# Minibinder design against a predicted acyltransferase from Reinekea

The binder covers an acidic helical face of this predicted acyltransferase, along with neighboring strands and loops that bear aromatic side chains. The binder is a helical miniprotein of 65 residues.

Target sequence: MSWVIRPFDMADLDGCQCVMSSNTPRFFAPDEYAEFTEDLQHRSRLPENRRWPYFVLVTNQQVRGCGGYAQIKDGTATLVWGMVDSSEHGQGLGRELLRYRLWHMPPSIHSVEIDTTPASFGFYRRFGFDAYQQEPDGYGPGLDKVLARLKR

Starting binder: SAEEELRKLLRIYADSEGPERIKAFREIIRFARKNGIPLSKLERSIKRRGYNYEDYLKALKREEQ

Predicted complex (target, then binder):
Amino acid sequence: MSWVIRPFDMADLDGCQCVMSSNTPRFFAPDEYAEFTEDLQHRSRLPENRRWPYFVLVTNQQVRGCGGYAQIKDGTATLVWGMVDSSEHGQGLGRELLRYRLWHMPPSIHSVEIDTTPASFGFYRRFGFDAYQQEPDGYGPGLDKVLARLKR
Amino acid sequence: SAEEELRKLLRIYADSEGPERIKAFREIIRFARKNGIPLSKLERSIKRRGYNYEDYLKALKREEQ
């Protein structure tokens, strides 16, 4: 089965919402559905030079993944709203989407900073991310946060 | 709801430039505190959107003075 990664368009919003729902509550809190929806809607109204890059991964005319990045300060980006439909987990699509986002970043981005869970950090470490801080209960009670950085 | 208004304030931050960014975060922090929204939840929202977390920390520090 072939897939393609391409820029997000507002026609993809429903598909992205389905992807997020398939990852809720396991990876997203239920209240993040409204946050995600409104963030993408607001993105569509930003001028092009401030519109953070966002992409969809499509198979069989269906959105199966989405994710982007945003520059958070000079020379530094973070990853935003990255997810793969739960039916597609374990098939390497998350890796391909992360690889695409890192590739798309302009060369002026020399650092990528993220926060994640200890369970998910193993995925990022394989791309060269190094943990530089752990925050006990950083996502709430019993939910530790790992701060990680990739230098380019 | 308070959550809807918080999201509106976050969009105002996203539209802001320069010194207005710190000012916008200060208003967001005040709103969250007034409405009992935990700062950990606000910080998650900031990170999810890829906003400048250092600007947030500056605003937070100024609110504690």

The target's helical face presents D31, E32, E35, E38, D39 and H42. Its loops supply F27, F28, W81 and R50, and its strands I72, K73 and D115. All structures and changes in binding described here are computed, not measured. Each round makes one swap in the reference, the best design so far, which changes only when a variant improves on it.

Round 1. E54D shortens a glutamate in helix 4 that rests against target K73 and forms a salt bridge with it. The swap seems to diminish predicted affinity sharply. The variant has no reliable docked position, so its contacts are unknown. The charge is unchanged, which suggests that reach to K73 matters.

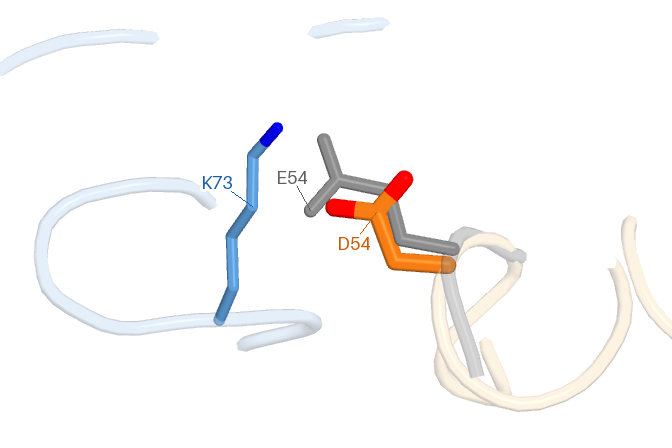
E54D laid onto the reference pose near target K73, with the old side chain gray, the new one orange and target residues blue. In every panel, a dashed line is a polar contact in that particular model; the text follows the consensus of the predictions, so the two can differ.

Round 2. R48K replaces a helix 3 arginine that lies against target F28 and W81 and pairs with E32. The variant behaves as a badly compromised binder in the prediction, and its placement is uncertain. Lysine keeps the charge but lacks the flat guanidinium group, which probably suits this mix of aromatic rings and carboxylate.

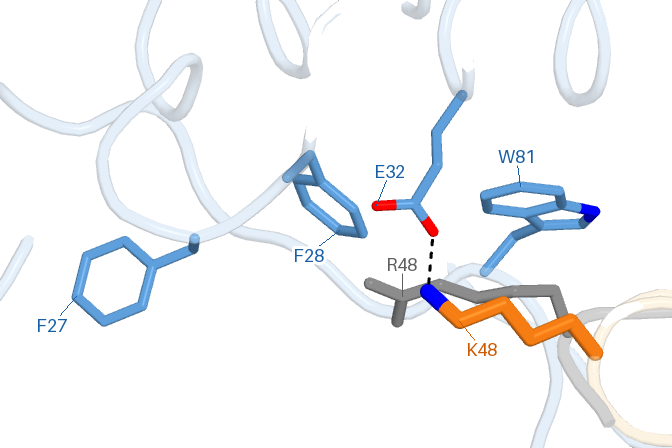
R48K with target F27, F28, E32 and W81.

Round 3. N52D puts a charge on a loop residue that hydrogen bonds to the backbone of target I72. With it, predicted affinity falls steeply, and no dependable pose emerges. Aspartate lacks the amide's hydrogen bond donor, a loss that this particular reference may be unable to absorb.

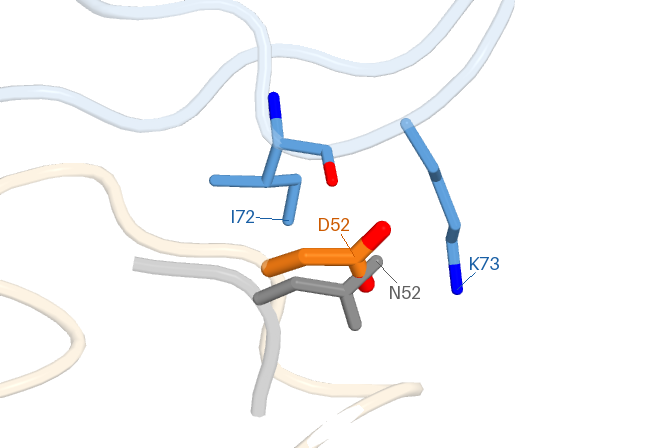
N52D with target I72 and K73.

Round 4. R48S puts a small polar residue in place of the arginine that meets target F28, W81 and E32. The computed consequence is greatly weakened binding. The model cannot place the variant with confidence. Serine offers neither charge nor length, so it presumably gives up both the salt bridge and the aromatic packing.

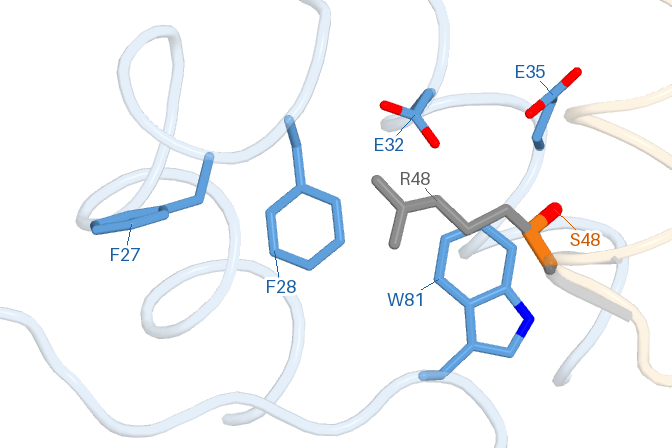
R48S laid onto the reference pose near target F28, E32 and W81.

Round 5. G50M adds a side chain to a binder loop glycine that skims target A70, Q71, I72, T78 and V80. The swap is predicted to be highly unfavorable for binding, and the docking becomes uncertain. There may be no room for methionine against these strands, or the loop may need a backbone shape that glycine adopts more easily.

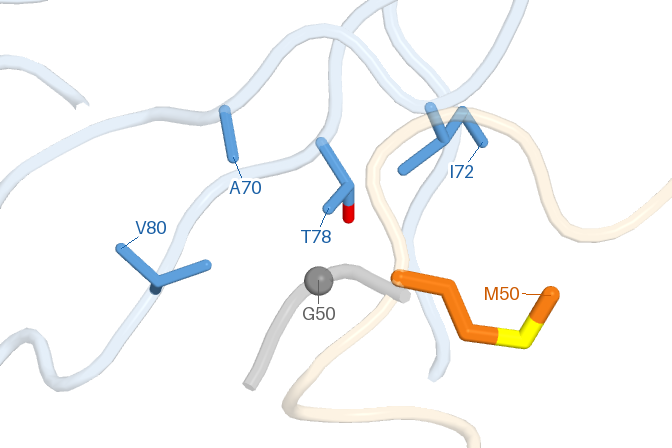
G50M laid onto the reference pose near target A70, I72, T78 and V80.

Round 6. K47Q neutralizes a helix 3 lysine that lies against target D115 without a salt bridge. Predicted affinity improves, and the variant becomes the reference. Q47 keeps the packing and adds a hydrogen bond to D115, while binder R49 loses its salt bridge to target D39. The shorter amide may fit this spot better than lysine does.

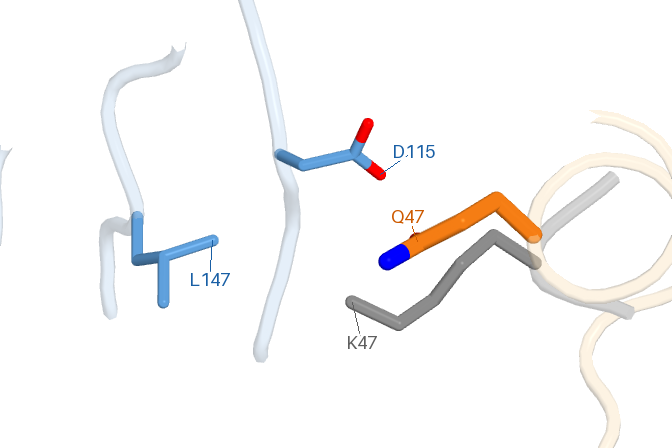
K47Q with target D115 and L147.

Round 7. R11L replaces a helix 1 arginine that pairs with target E38, leans on H42 and sits near the like charge of target R45. The swap seems to enhance affinity in the model and joins K47Q in the reference. L11 keeps only the H42 contact. Relief from repulsion, together with a nonpolar surface against the histidine, probably outweighs the lost salt bridge.

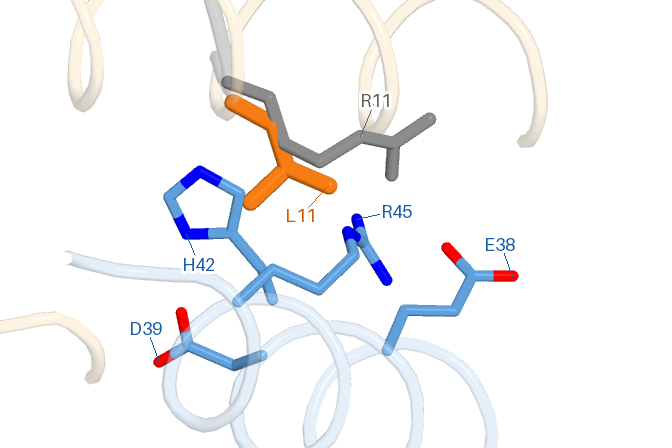
R11L with target E38, H42 and R45.

Round 8. S45F enlarges a serine in binder helix 3 that hydrogen bonds to target E35. The variant is modelled as a much poorer binder, with no trustworthy pose. Phenylalanine cannot make that bond, and its ring likely crowds the acidic helix.

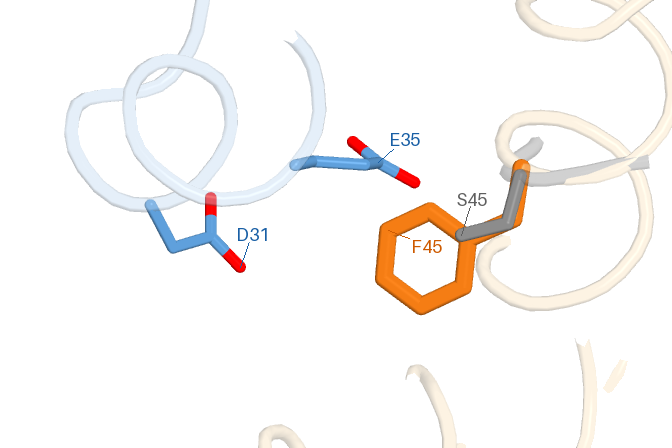
S45F with target D31 and E35.

Round 9. R7W replaces a helix 1 arginine that lies across target A34, E35 and E38 and forms a salt bridge with E38. Predicted affinity stays about where it was, so the reference keeps R7. W7 covers the same residues without the bridge, and binder R49 regains its pairing with target D39. A broad side chain may matter more here than charge, or the two changes may offset each other.

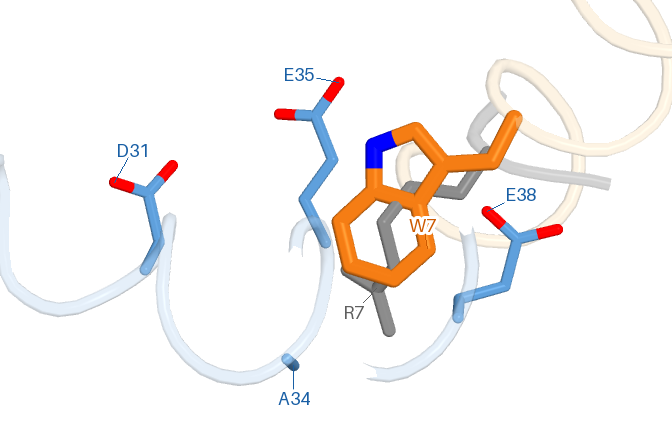
R7W with target A34, E35 and E38.

Round 10. D15L makes a hydrophobe of the helix 1 aspartate that touches and hydrogen bonds to target H42. The predicted consequence is much weaker binding. L15 leaves H42 and settles against target R45, while binder R49 gains packing on target D39. The lost hydrogen bond is a likely cause, and an acid may also suit the nearby target arginines better.

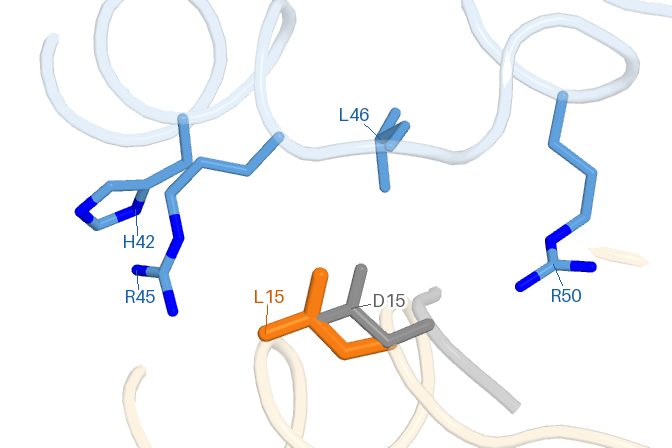
D15L with target H42, R45, L46 and R50.

Round 11. Y51F removes the hydroxyl from a loop tyrosine that only grazes target D39 and I72. The swap is unfavorable for predicted binding. F51 still brushes I72 but no longer D39, which binder R49 now contacts and pairs with. The hydroxyl seems to contribute, though such light contacts do not show how.

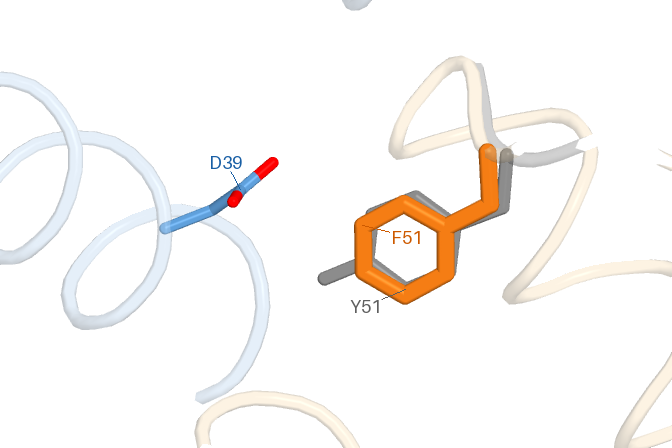
Y51F with target D39.

Round 12. Y51Q exchanges the same tyrosine, at the edge of target D39 and I72, for a flexible amide. Computed affinity worsens greatly. The contacts change just as they do with phenylalanine, so they do not explain the larger drop. The ring may help hold the binder's loop in shape.

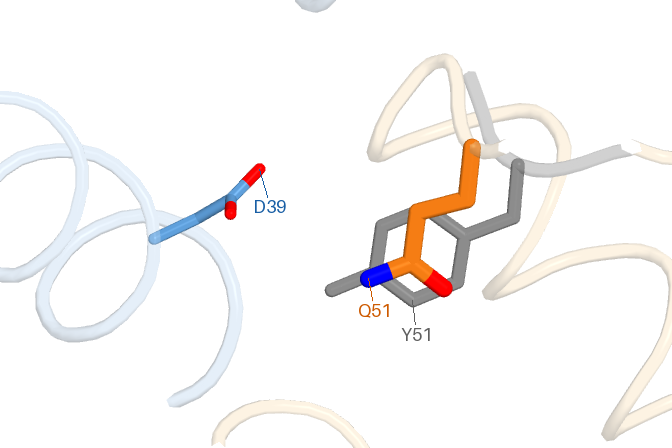
Y51Q with target D39.

Round 13. L6Y changes a helix 1 leucine that makes no consistent contact with the target. The swap seems to enhance predicted affinity, and the reference takes it on alongside R11L and K47Q. Y6 only brushes target E35, but binder R48 gains a backbone-to-backbone hydrogen bond with target W81. Binder R49 trades packing on target E35 for packing and a salt bridge on D39. The benefit may be indirect, through the way helix 3 is seated.

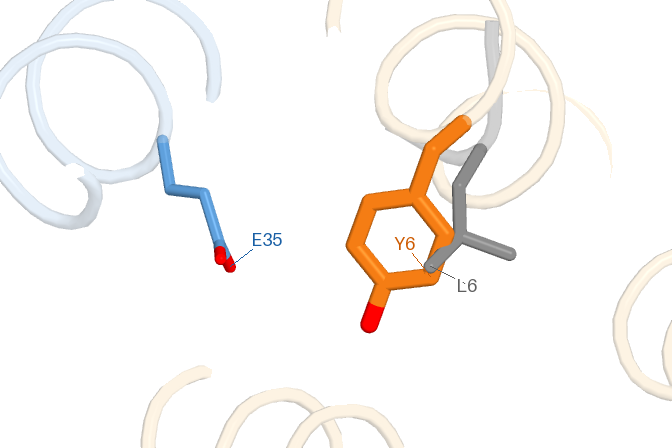
L6Y with target E35.

Round 14. L10Y enlarges a helix 1 leucine in light contact with target E35. The variant behaves as a severely compromised binder in the model. Y10 has no lasting contact with the target, and binder R49 loses its salt bridge to E35. The ring may disturb the packing that positions that arginine.

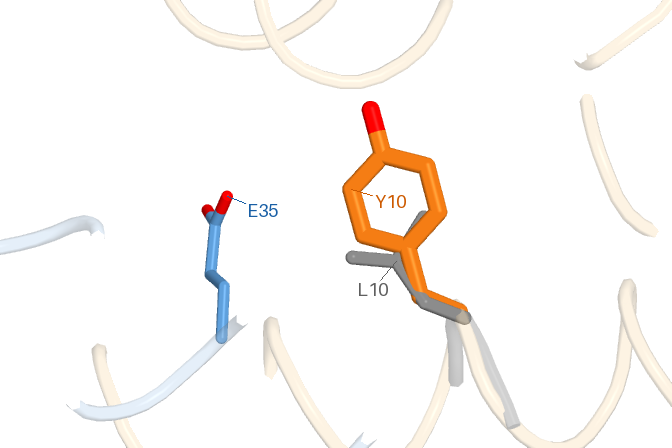
L10Y with target E35.

Round 15. N52D is tried again on the current reference, where the asparagine still bonds to the backbone of target I72. Predicted affinity holds roughly level, and N52 stays. D52 loses the bond and only skims target I72 and K73. The contrast with round 3 suggests that the improved interface depends less on this position.

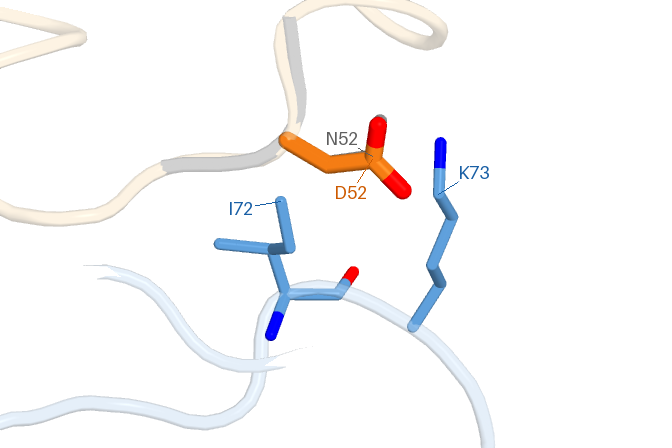
N52D in the later reference, with target I72 and K73.

Round 16. N52K puts a positive charge on the same link to the target I72 backbone. The computed consequence is preserved binding, and the reference is unchanged. K52 lies against I72 without the hydrogen bond. With either charge tolerated, that bond appears dispensable in this background.

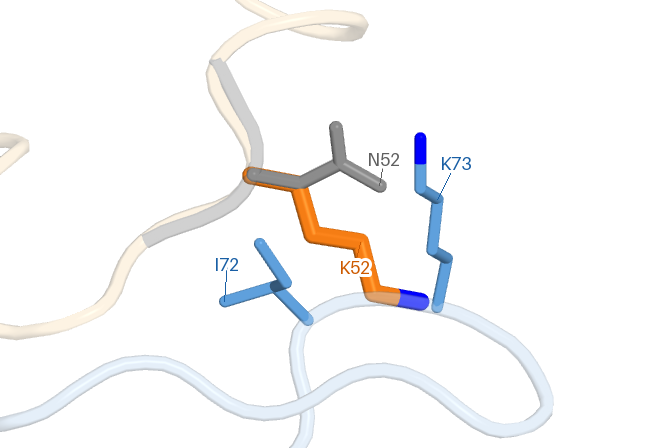
N52K with target I72 and K73.

Round 17. R49M neutralizes a helix 3 arginine that forms salt bridges with target E35 and D39 and lies against D39 and W81. The swap is about neutral for predicted binding and is not kept. M49 nestles against all of these residues. Binder D15 gains a hydrogen bond to target R50 through the backbone, while binder R48 loses its backbone bond to W81. Packing by a long side chain may make up for the missing charge.

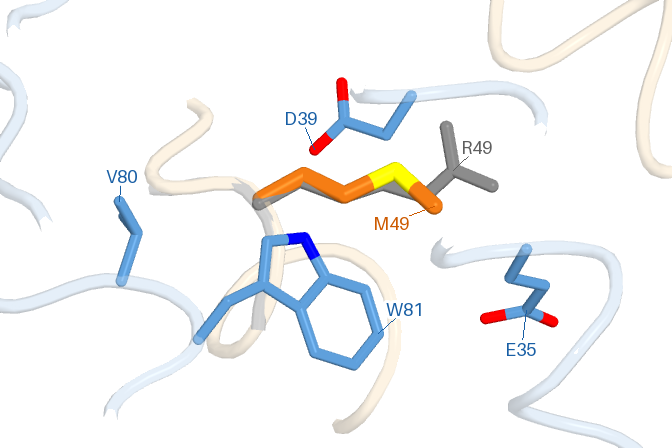
R49M with target E35, D39, V80 and W81.

Round 18. R48K returns on the current reference, where the arginine lies against target F28 and W81, pairs with E32 and bonds to the backbones of F27 and W81. Predicted affinity worsens, though less than in round 2. K48 keeps the aromatic packing and the W81 bond but loses E32 and F27. Binder R44 picks up the F27 bond and gives up its salt bridge to target D31, and binder E43 comes near the like charge of target E135. Lysine apparently cannot serve as many partners at once as arginine.

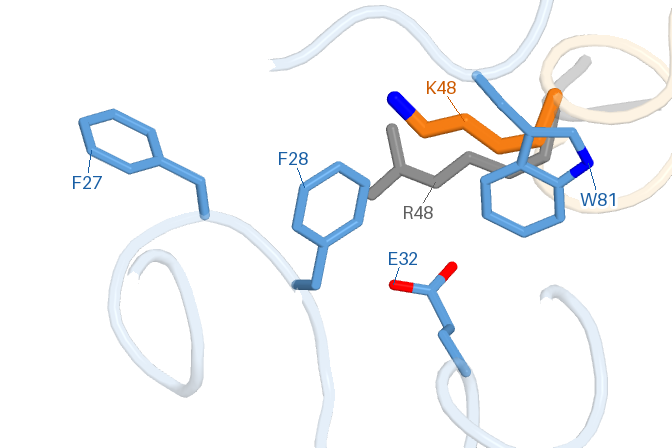
R48K in the later reference, with target F27, F28, E32 and W81.

The best design overall is the reference from round 13, carrying L6Y, R11L and K47Q. It has a confidently modelled interface and is predicted to bind far better than the start.

Final binder: SAEEEYRKLLLIYADSEGPERIKAFREIIRFARKNGIPLSKLERSIQRRGYNYEDYLKALKREEQ

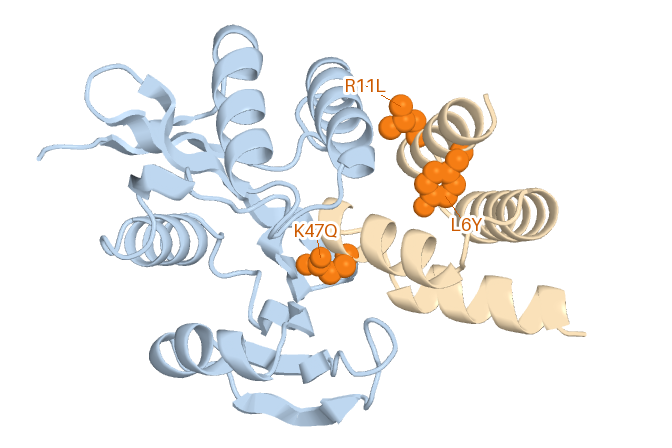
The final complex, with the target pale blue, the binder pale orange and the side chains that differ from the start as orange spheres.

For this target, the predictions favor arginine at binder position 48, against target F28, W81 and E32. They also favor a small polar residue at binder 45 facing target E35, and aspartate at 15 facing target H42. Glycine at binder 50 and glutamate at 54, reaching target K73, are preferred too, though each was tested by just one swap in the starting design. Binder K41 and R44 pair with the target's acidic helix but were never varied.

Despite the acidic surface, the predictions do not reward positive charge everywhere. They prefer leucine at binder 11, near target H42 and R45, and glutamine at 47, beside target D115. Binder positions 7 and 49 accept large uncharged side chains that keep the packing, and 52 tolerates either charge in the improved design. Tyrosine is favored at binder 6 and 51 despite little direct contact. The changes predicted to be worth avoiding are added bulk at binder 10, 45 or 50, a hydrophobe at 15, a shorter side chain at 48 or 54, and loss of the ring or hydroxyl at 51.